User: The target is a DUF4864 domain-containing protein from Actinomycetes.

Target sequence: MRRFIAICGVVFLLAGCAQKASFENLADGKCAGAVADSVNKHVAGQIDALAENEWELAHSFASENFQSNVSIEDFALIISAQYPMLIKNTGYQFNECTVAGSTITQEVSVTSGEQVFNLAYKLTVNGSILGIESAVISKVASRVNA

Starting minibinder sequence: SEALEKEFQRKKDALENLMEFADMMAEMVKDDGSDTAQRIKAALGRIYTKENAKFAKIEADYKRRAGQ

Co-folded model of the target and the binder:
Amino acid sequence: MRRFIAICGVVFLLAGCAQKASFENLADGKCAGAVADSVNKHVAGQIDALAENEWELAHSFASENFQSNVSIEDFALIISAQYPMLIKNTGYQFNECTVAGSTITQEVSVTSGEQVFNLAYKLTVNGSILGIESAVISKVASRVNA
Amino acid sequence: SEALEKEFQRKKDALENLMEFADMMAEMVKDDGSDTAQRIKAALGRIYTKENAKFAKIEADYKRRAGQ
């Protein structure tokens, strides 16, 4: 029996356990650090998929409700027309994360060209699964001009 | 019963969140006459239809399981 095989197994087990525990007892208010980390990874996964034109992958980050109500074709239409800053982003930053019942709101600043777009992402939790339900543009600002 | 009510409320909240998103999208394109805007309006119509049907199913399931 080789010791390096056991080391690899331990690493995978720790990651799985942490994710499952973080969603079972969500408290309203500011997201706990582990919750925010999971949300940030989920939202980053979708934004990165959009930037690479991976429409099926990007759609898969949405909630089960969104996926059953919005086809991949309709999703691609809506995002391409209304959210081009996500597709052509040069970076993003995660800001405030808050819990209200089963809904998590994650604020994200997205840089695209000379603009910074502030978006409010709403995610739903179903058991241990996160899903993006919506993203709303709340503010648009220019990058520094002076 | 309490678990059942929380499950129903969670499903209802998800539908309301998507409906709010769809309403905002409809507002963004309401005065846009382009072919793309017409395609988005059609997509939003499909979303509203599915949302209403899904809400009816969720409500019926809740009533059945709650013994109503």

Advisor: All structures and binding effects here are predictions from computer-modelled interfaces, not measurements.

User: Binder Leu18, in the first helix, rests against target Phe66, Asn69, Val70 and Glu133. Would Leu18Phe leave the binder binding any differently from the starting sequence?

Advisor: No, predicted binding is essentially the same. Phenylalanine meets the same four target residues, so the site seems to accept a larger hydrophobic group without rewarding it. The starting design remains the parent sequence, on which the next change is made.

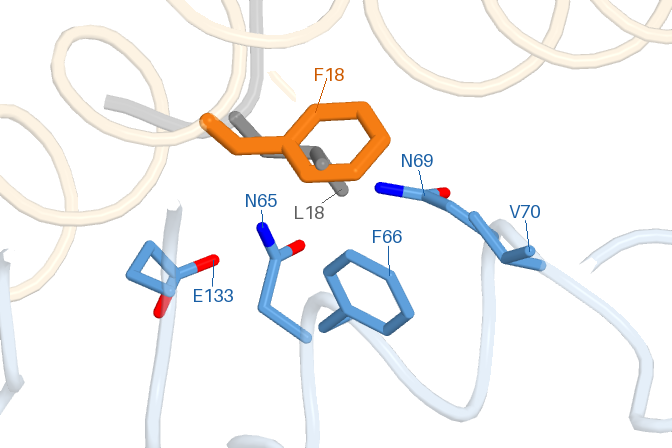
Leu18Phe beside target Phe66, Asn69, Val70 and Glu133, with the old side chain gray, the new one orange and target residues blue. Throughout, dashed lines are the polar contacts of just the one model drawn; the text goes by what most predictions agree on, which may be fewer bonds.

User: Binder Met24, in the first helix, touches target Val136. Does the Met24Ser variant bind less well than the parent sequence?

Advisor: No, it is predicted to bind better. Serine still touches Val136, so the contacts do not explain the gain, though a small side chain may fit more easily against this target strand. Met24Ser joins the parent sequence.

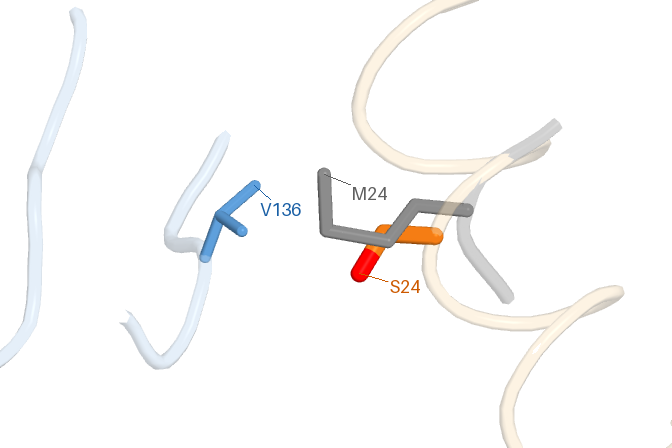
Met24Ser next to target Val136.

User: Predict the consequence of Leu18Gln for target engagement, given the leucine's contacts with target Phe66, Asn69, Val70 and Glu133.

Advisor: Probably weaker engagement. Glutamine hydrogen-bonds to target Asn69 and Glu133 but loses Val70. Those bonds may not repay the cost of taking a polar amide out of water and placing it beside Phe66. Leu18 stays.

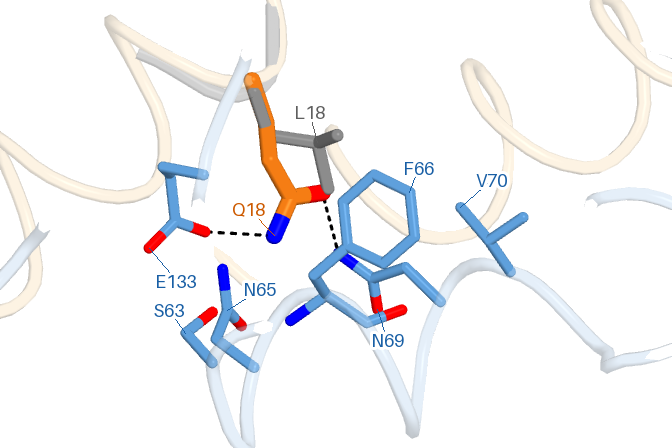
Leu18Gln among target Asn65, Phe66, Asn69, Val70 and Glu133.

User: Binder Lys54, in the second helix, hydrogen-bonds to target Ser68. What consequence does Lys54Asn have for binding?

Advisor: Essentially none is predicted. Asparagine bonds to target Asn69 instead, and trading one polar contact for another on the same target helix appears to be an even exchange. The parent sequence keeps Lys54.

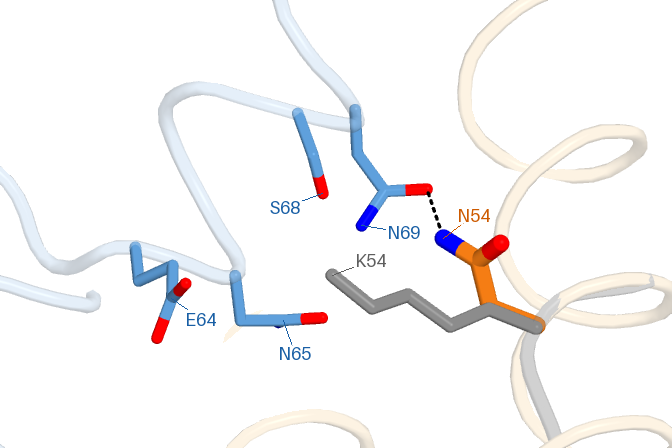
Lys54Asn near target Asn65, Ser68 and Asn69.

User: Binder Ala43, in the second helix, lies against target Asp74. Can you tell me whether Ala43Tyr makes this a weaker binder?

Advisor: Yes, a far weaker one, by prediction. The variant cannot be placed reliably on the target, so its contacts are unknown. A plausible reading is that the helices approach too closely here to admit a tyrosine ring. Ala43 is retained.

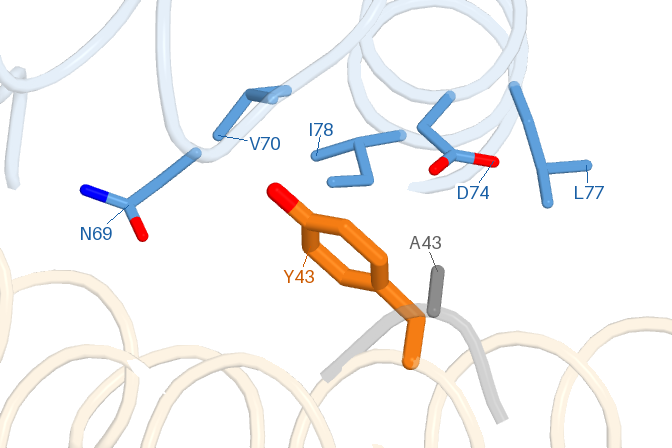
Ala43Tyr with target Val70, Asp74, Leu77 and Ile78.

User: Back at binder Leu18, which contacts target Glu133 as well as Phe66, Asn69 and Val70, would Leu18Lys bind any differently from the parent sequence?

Advisor: Yes, it is expected to bind far more weakly, and no dependable bound arrangement emerges. Lysine could in principle pair with target Glu133, but burying a charge beside Phe66 and Val70 probably costs much more than that would return. The change is dropped.

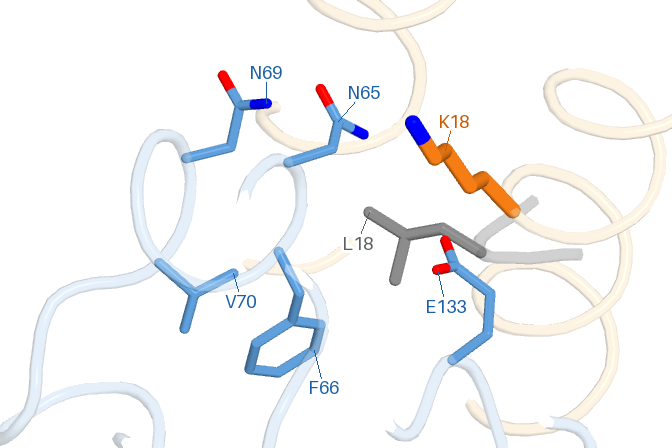
Leu18Lys with target Phe66, Asn69, Val70 and Glu133.

User: Binder Met25, in the first helix, reaches target Ile78, Gln82 and Tyr83. Does the Met25Val variant bind less well than the parent sequence?

Advisor: No, its modelled binding is better. Valine itself touches only Ile78, but binder Met28 now reaches target Tyr83 and Ile137, and binder Val29 meets target Gln82. The shorter side chain may let its neighbors settle onto the target. Met25Val is carried forward.

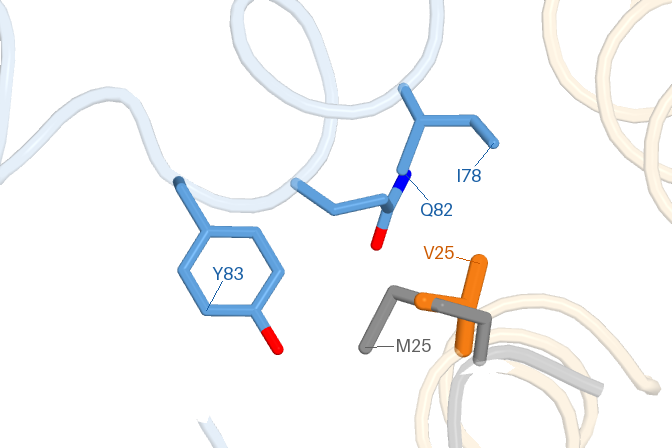
Met25Val beside target Ile78, Gln82 and Tyr83.

User: In this parent sequence, binder Lys54 hydrogen-bonds to both target Asn65 and Ser68. Predict the consequence of Lys54Asn for engagement now.

Advisor: Probably no change in engagement. Asparagine again bonds to target Asn69, which suggests that the particular hydrogen-bond partner matters little at this position. Lys54 remains.

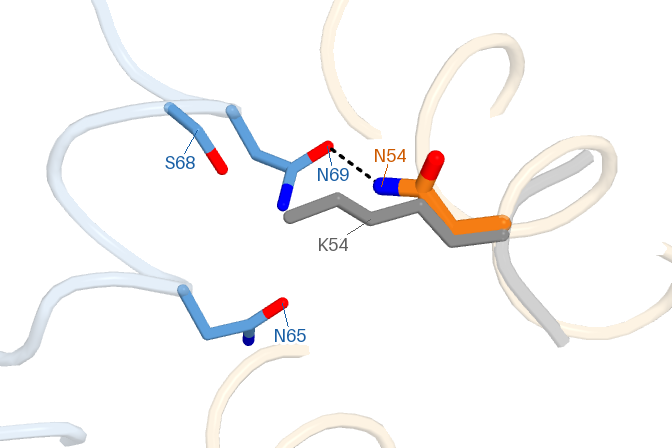
Lys54Asn with target Asn65, Ser68 and Asn69.

User: Binder Phe21, in the first helix, sits against target Phe66, Tyr83 and Ser134. What consequence does Phe21Arg have for binding?

Advisor: Predicted binding becomes much weaker, with no trustworthy model of the complex to supply new contacts. The likely difficulty is fitting a long, charged side chain into a site lined by two aromatic rings, where it would lose much of its surrounding water. Phe21 stays.

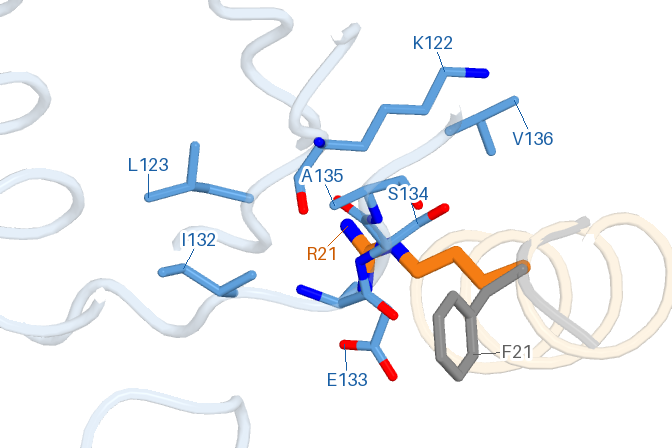
Phe21Arg laid onto the parent sequence's pose, near target Lys122, Glu133, Ser134, Ala135 and Val136.

User: Binder Thr36, in the second helix, only grazes target Leu77 and Ala81. I wonder whether Thr36Leu makes this a weaker binder.

Advisor: Not weaker, just equivalent in the predictions. Leucine makes fuller contact with target Ala81, but covering so small a side chain, apparently at the rim of the interface, may add little. Thr36 is kept.

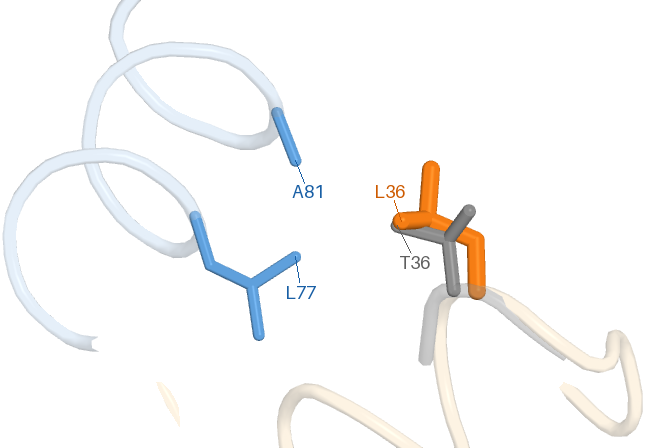
Thr36Leu next to target Leu77 and Ala81.

User: Binder Arg10, in the first helix, leans on target Ser102 and Asn126. Would Arg10Lys leave binding any different?

Advisor: No, computed binding is about the same. Lysine keeps the Ser102 contact and hydrogen-bonds to the backbone of target Val125, while losing Asn126. One long, positive side chain seems to serve as well as the other, and the parent sequence retains Arg10.

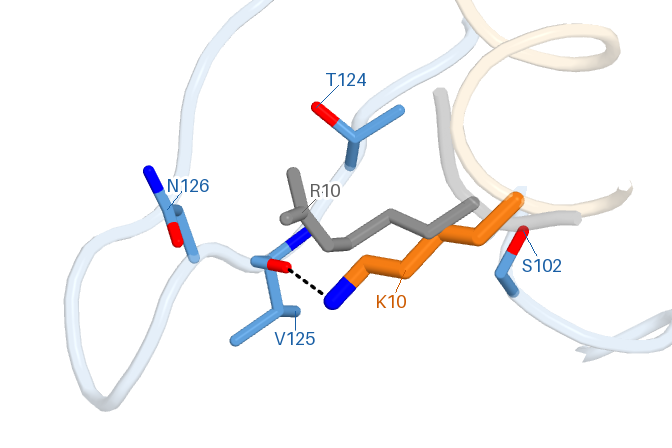
Arg10Lys near target Ser102, Thr124, Val125 and Asn126.

User: Binder Asp13, in the first helix, makes only glancing contact with target Thr103. Does the Asp13Glu variant bind less well?

Advisor: No, it is predicted to bind just as well. The longer glutamate hydrogen-bonds to the side chains and backbone of target Ser102 and Thr103. These bonds may simply replace ones made with water, leaving no net benefit. Asp13 stays.

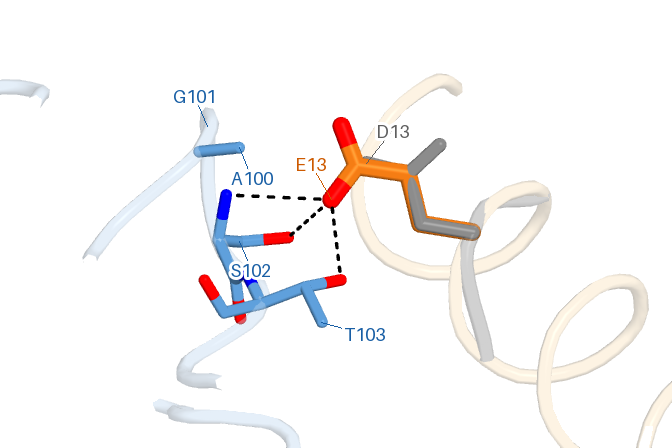
Asp13Glu beside target Gly101, Ser102 and Thr103.

User: Binder Leu15, in the first helix, brushes target Asn65, while binder Glu51, in the second, hydrogen-bonds to Asn65 and Asn69 and rests against the latter. Predict the consequence of Leu15Phe together with Glu51Ala.

Advisor: Probably stronger engagement. Phe15 still only skims target Asn65, while Ala51 lies against Asn69 and bonds to it through its own backbone. Binder Lys54 loses its bond to Asn65. These contacts do not readily explain the gain. Alanine's preference for helices might contribute, but neither change is tested alone, so neither can take the credit. Both enter the parent sequence.

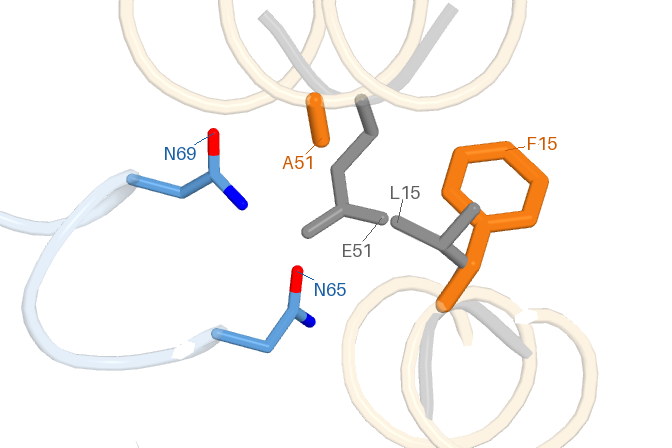
Leu15Phe and Glu51Ala with target Asn65 and Asn69.

User: In the first helix, binder Glu20 forms a salt bridge with target Lys122 and touches Val136, and binder Val25 touches target Ile78. What consequence does Glu20Trp plus Val25Phe have for binding?

Advisor: Modelled binding becomes weaker. Trp20 covers target Lys122, Ser134 and Val136 but cannot form the salt bridge. Phe25 reaches target Ile78, Gln82 and Tyr83, while binder Phe21, Met28 and Val29 lose contact with target Tyr83, Ile137 and Gln82, respectively. Bulk at position 25 may hold its neighbors away, as methionine seems to, although the two changes cannot be separated here. Neither is kept.

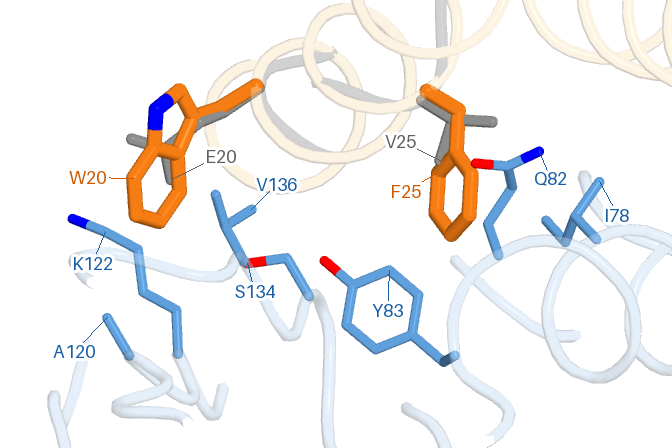
Glu20Trp and Val25Phe among target Ile78, Gln82, Tyr83, Lys122, Ser134 and Val136.

User: Binder Glu20 pairs with target Lys122 and touches Val136, while binder Lys54 now scarcely reaches target Ser68 and Asn69. Can you tell me if Glu20Leu with Lys54His makes a weaker binder?

Advisor: Not weaker; the prediction is equivalent binding. Leu20 lies against target Lys122, His54 hydrogen-bonds to target Asn69, and binder Lys6 gains a bond to the backbone of target Glu24. The salt bridge therefore looks dispensable, unless the new contacts are masking its loss. The parent sequence is unchanged.

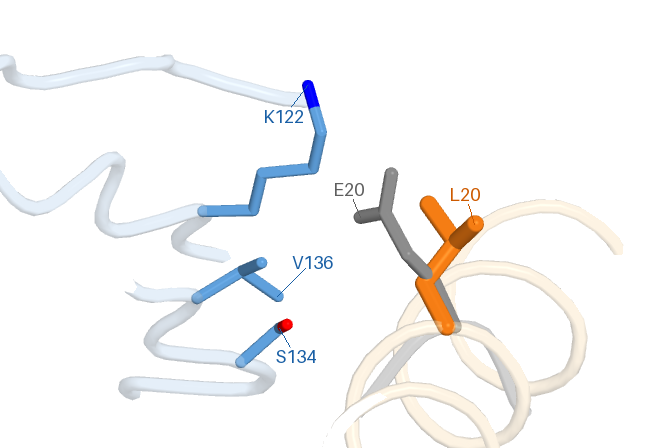
Glu20Leu near target Lys122, Ser134 and Val136.

User: Binder Phe21 still contacts target Phe66, Tyr83 and Ser134. Would Phe21Gln bind any differently from the parent sequence?

Advisor: No, essentially no differently, according to the predictions. Glutamine loses Phe66 but keeps Ser134, and it hydrogen-bonds to target Tyr83 and the backbone of Ala135. A neutral amide with suitable partners can apparently make up for the lost ring, whereas charged arginine cannot. Phe21 is retained.

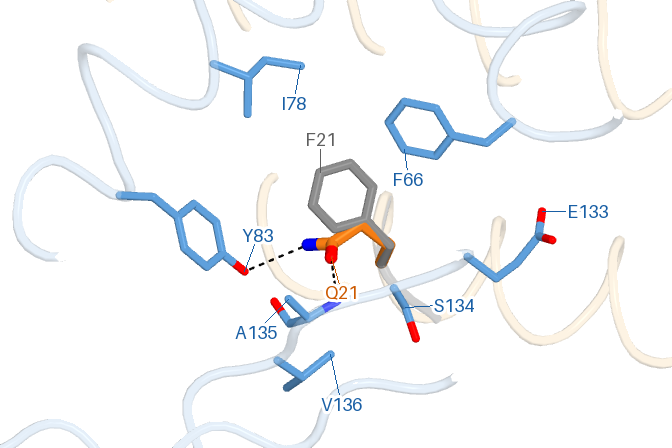
Phe21Gln among target Phe66, Tyr83, Ser134 and Ala135.

User: Which sequence is best overall, and what does this target want from a binder?

Advisor: The best carries Leu15Phe, Met24Ser, Met25Val and Glu51Ala, and its predicted binding is far better than that of the starting design.

Final sequence: SEALEKEFQRKKDAFENLMEFADSVAEMVKDDGSDTAQRIKAALGRIYTKANAKFAKIEADYKRRAGQ

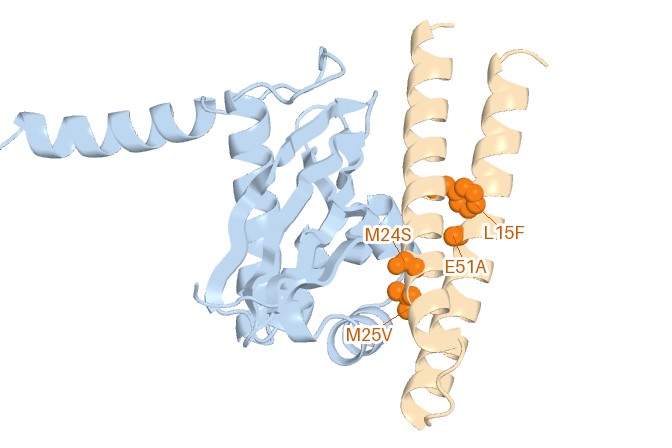
The whole final complex, with the target pale blue, the binder pale orange and the side chains that differ from the start as orange spheres.

The predictions favor a close fit of two binder helices, with positions 18, 21 and 43 appearing to carry the interface. Position 18 prefers a hydrophobic side chain, leucine or phenylalanine, against target Phe66. Position 21 accepts phenylalanine or a hydrogen-bonding glutamine beside target Tyr83. At position 43, facing target Asp74, alanine fares far better than tyrosine.

Around that core, the predictions favor compact residues: serine at 24 against target Val136, and valine at 25 against target Ile78, which seems to let binder Met28 and Val29 join in. Phe15 and Ala51 are favored as a pair. The changes tried at binder positions 10, 13, 36 and 54 make little difference, even when they add hydrogen bonds.

The things to avoid in the binder are positive charge at 18 or 21, a polar side chain at 18, a large ring at 43 and, less certainly, bulk at 25.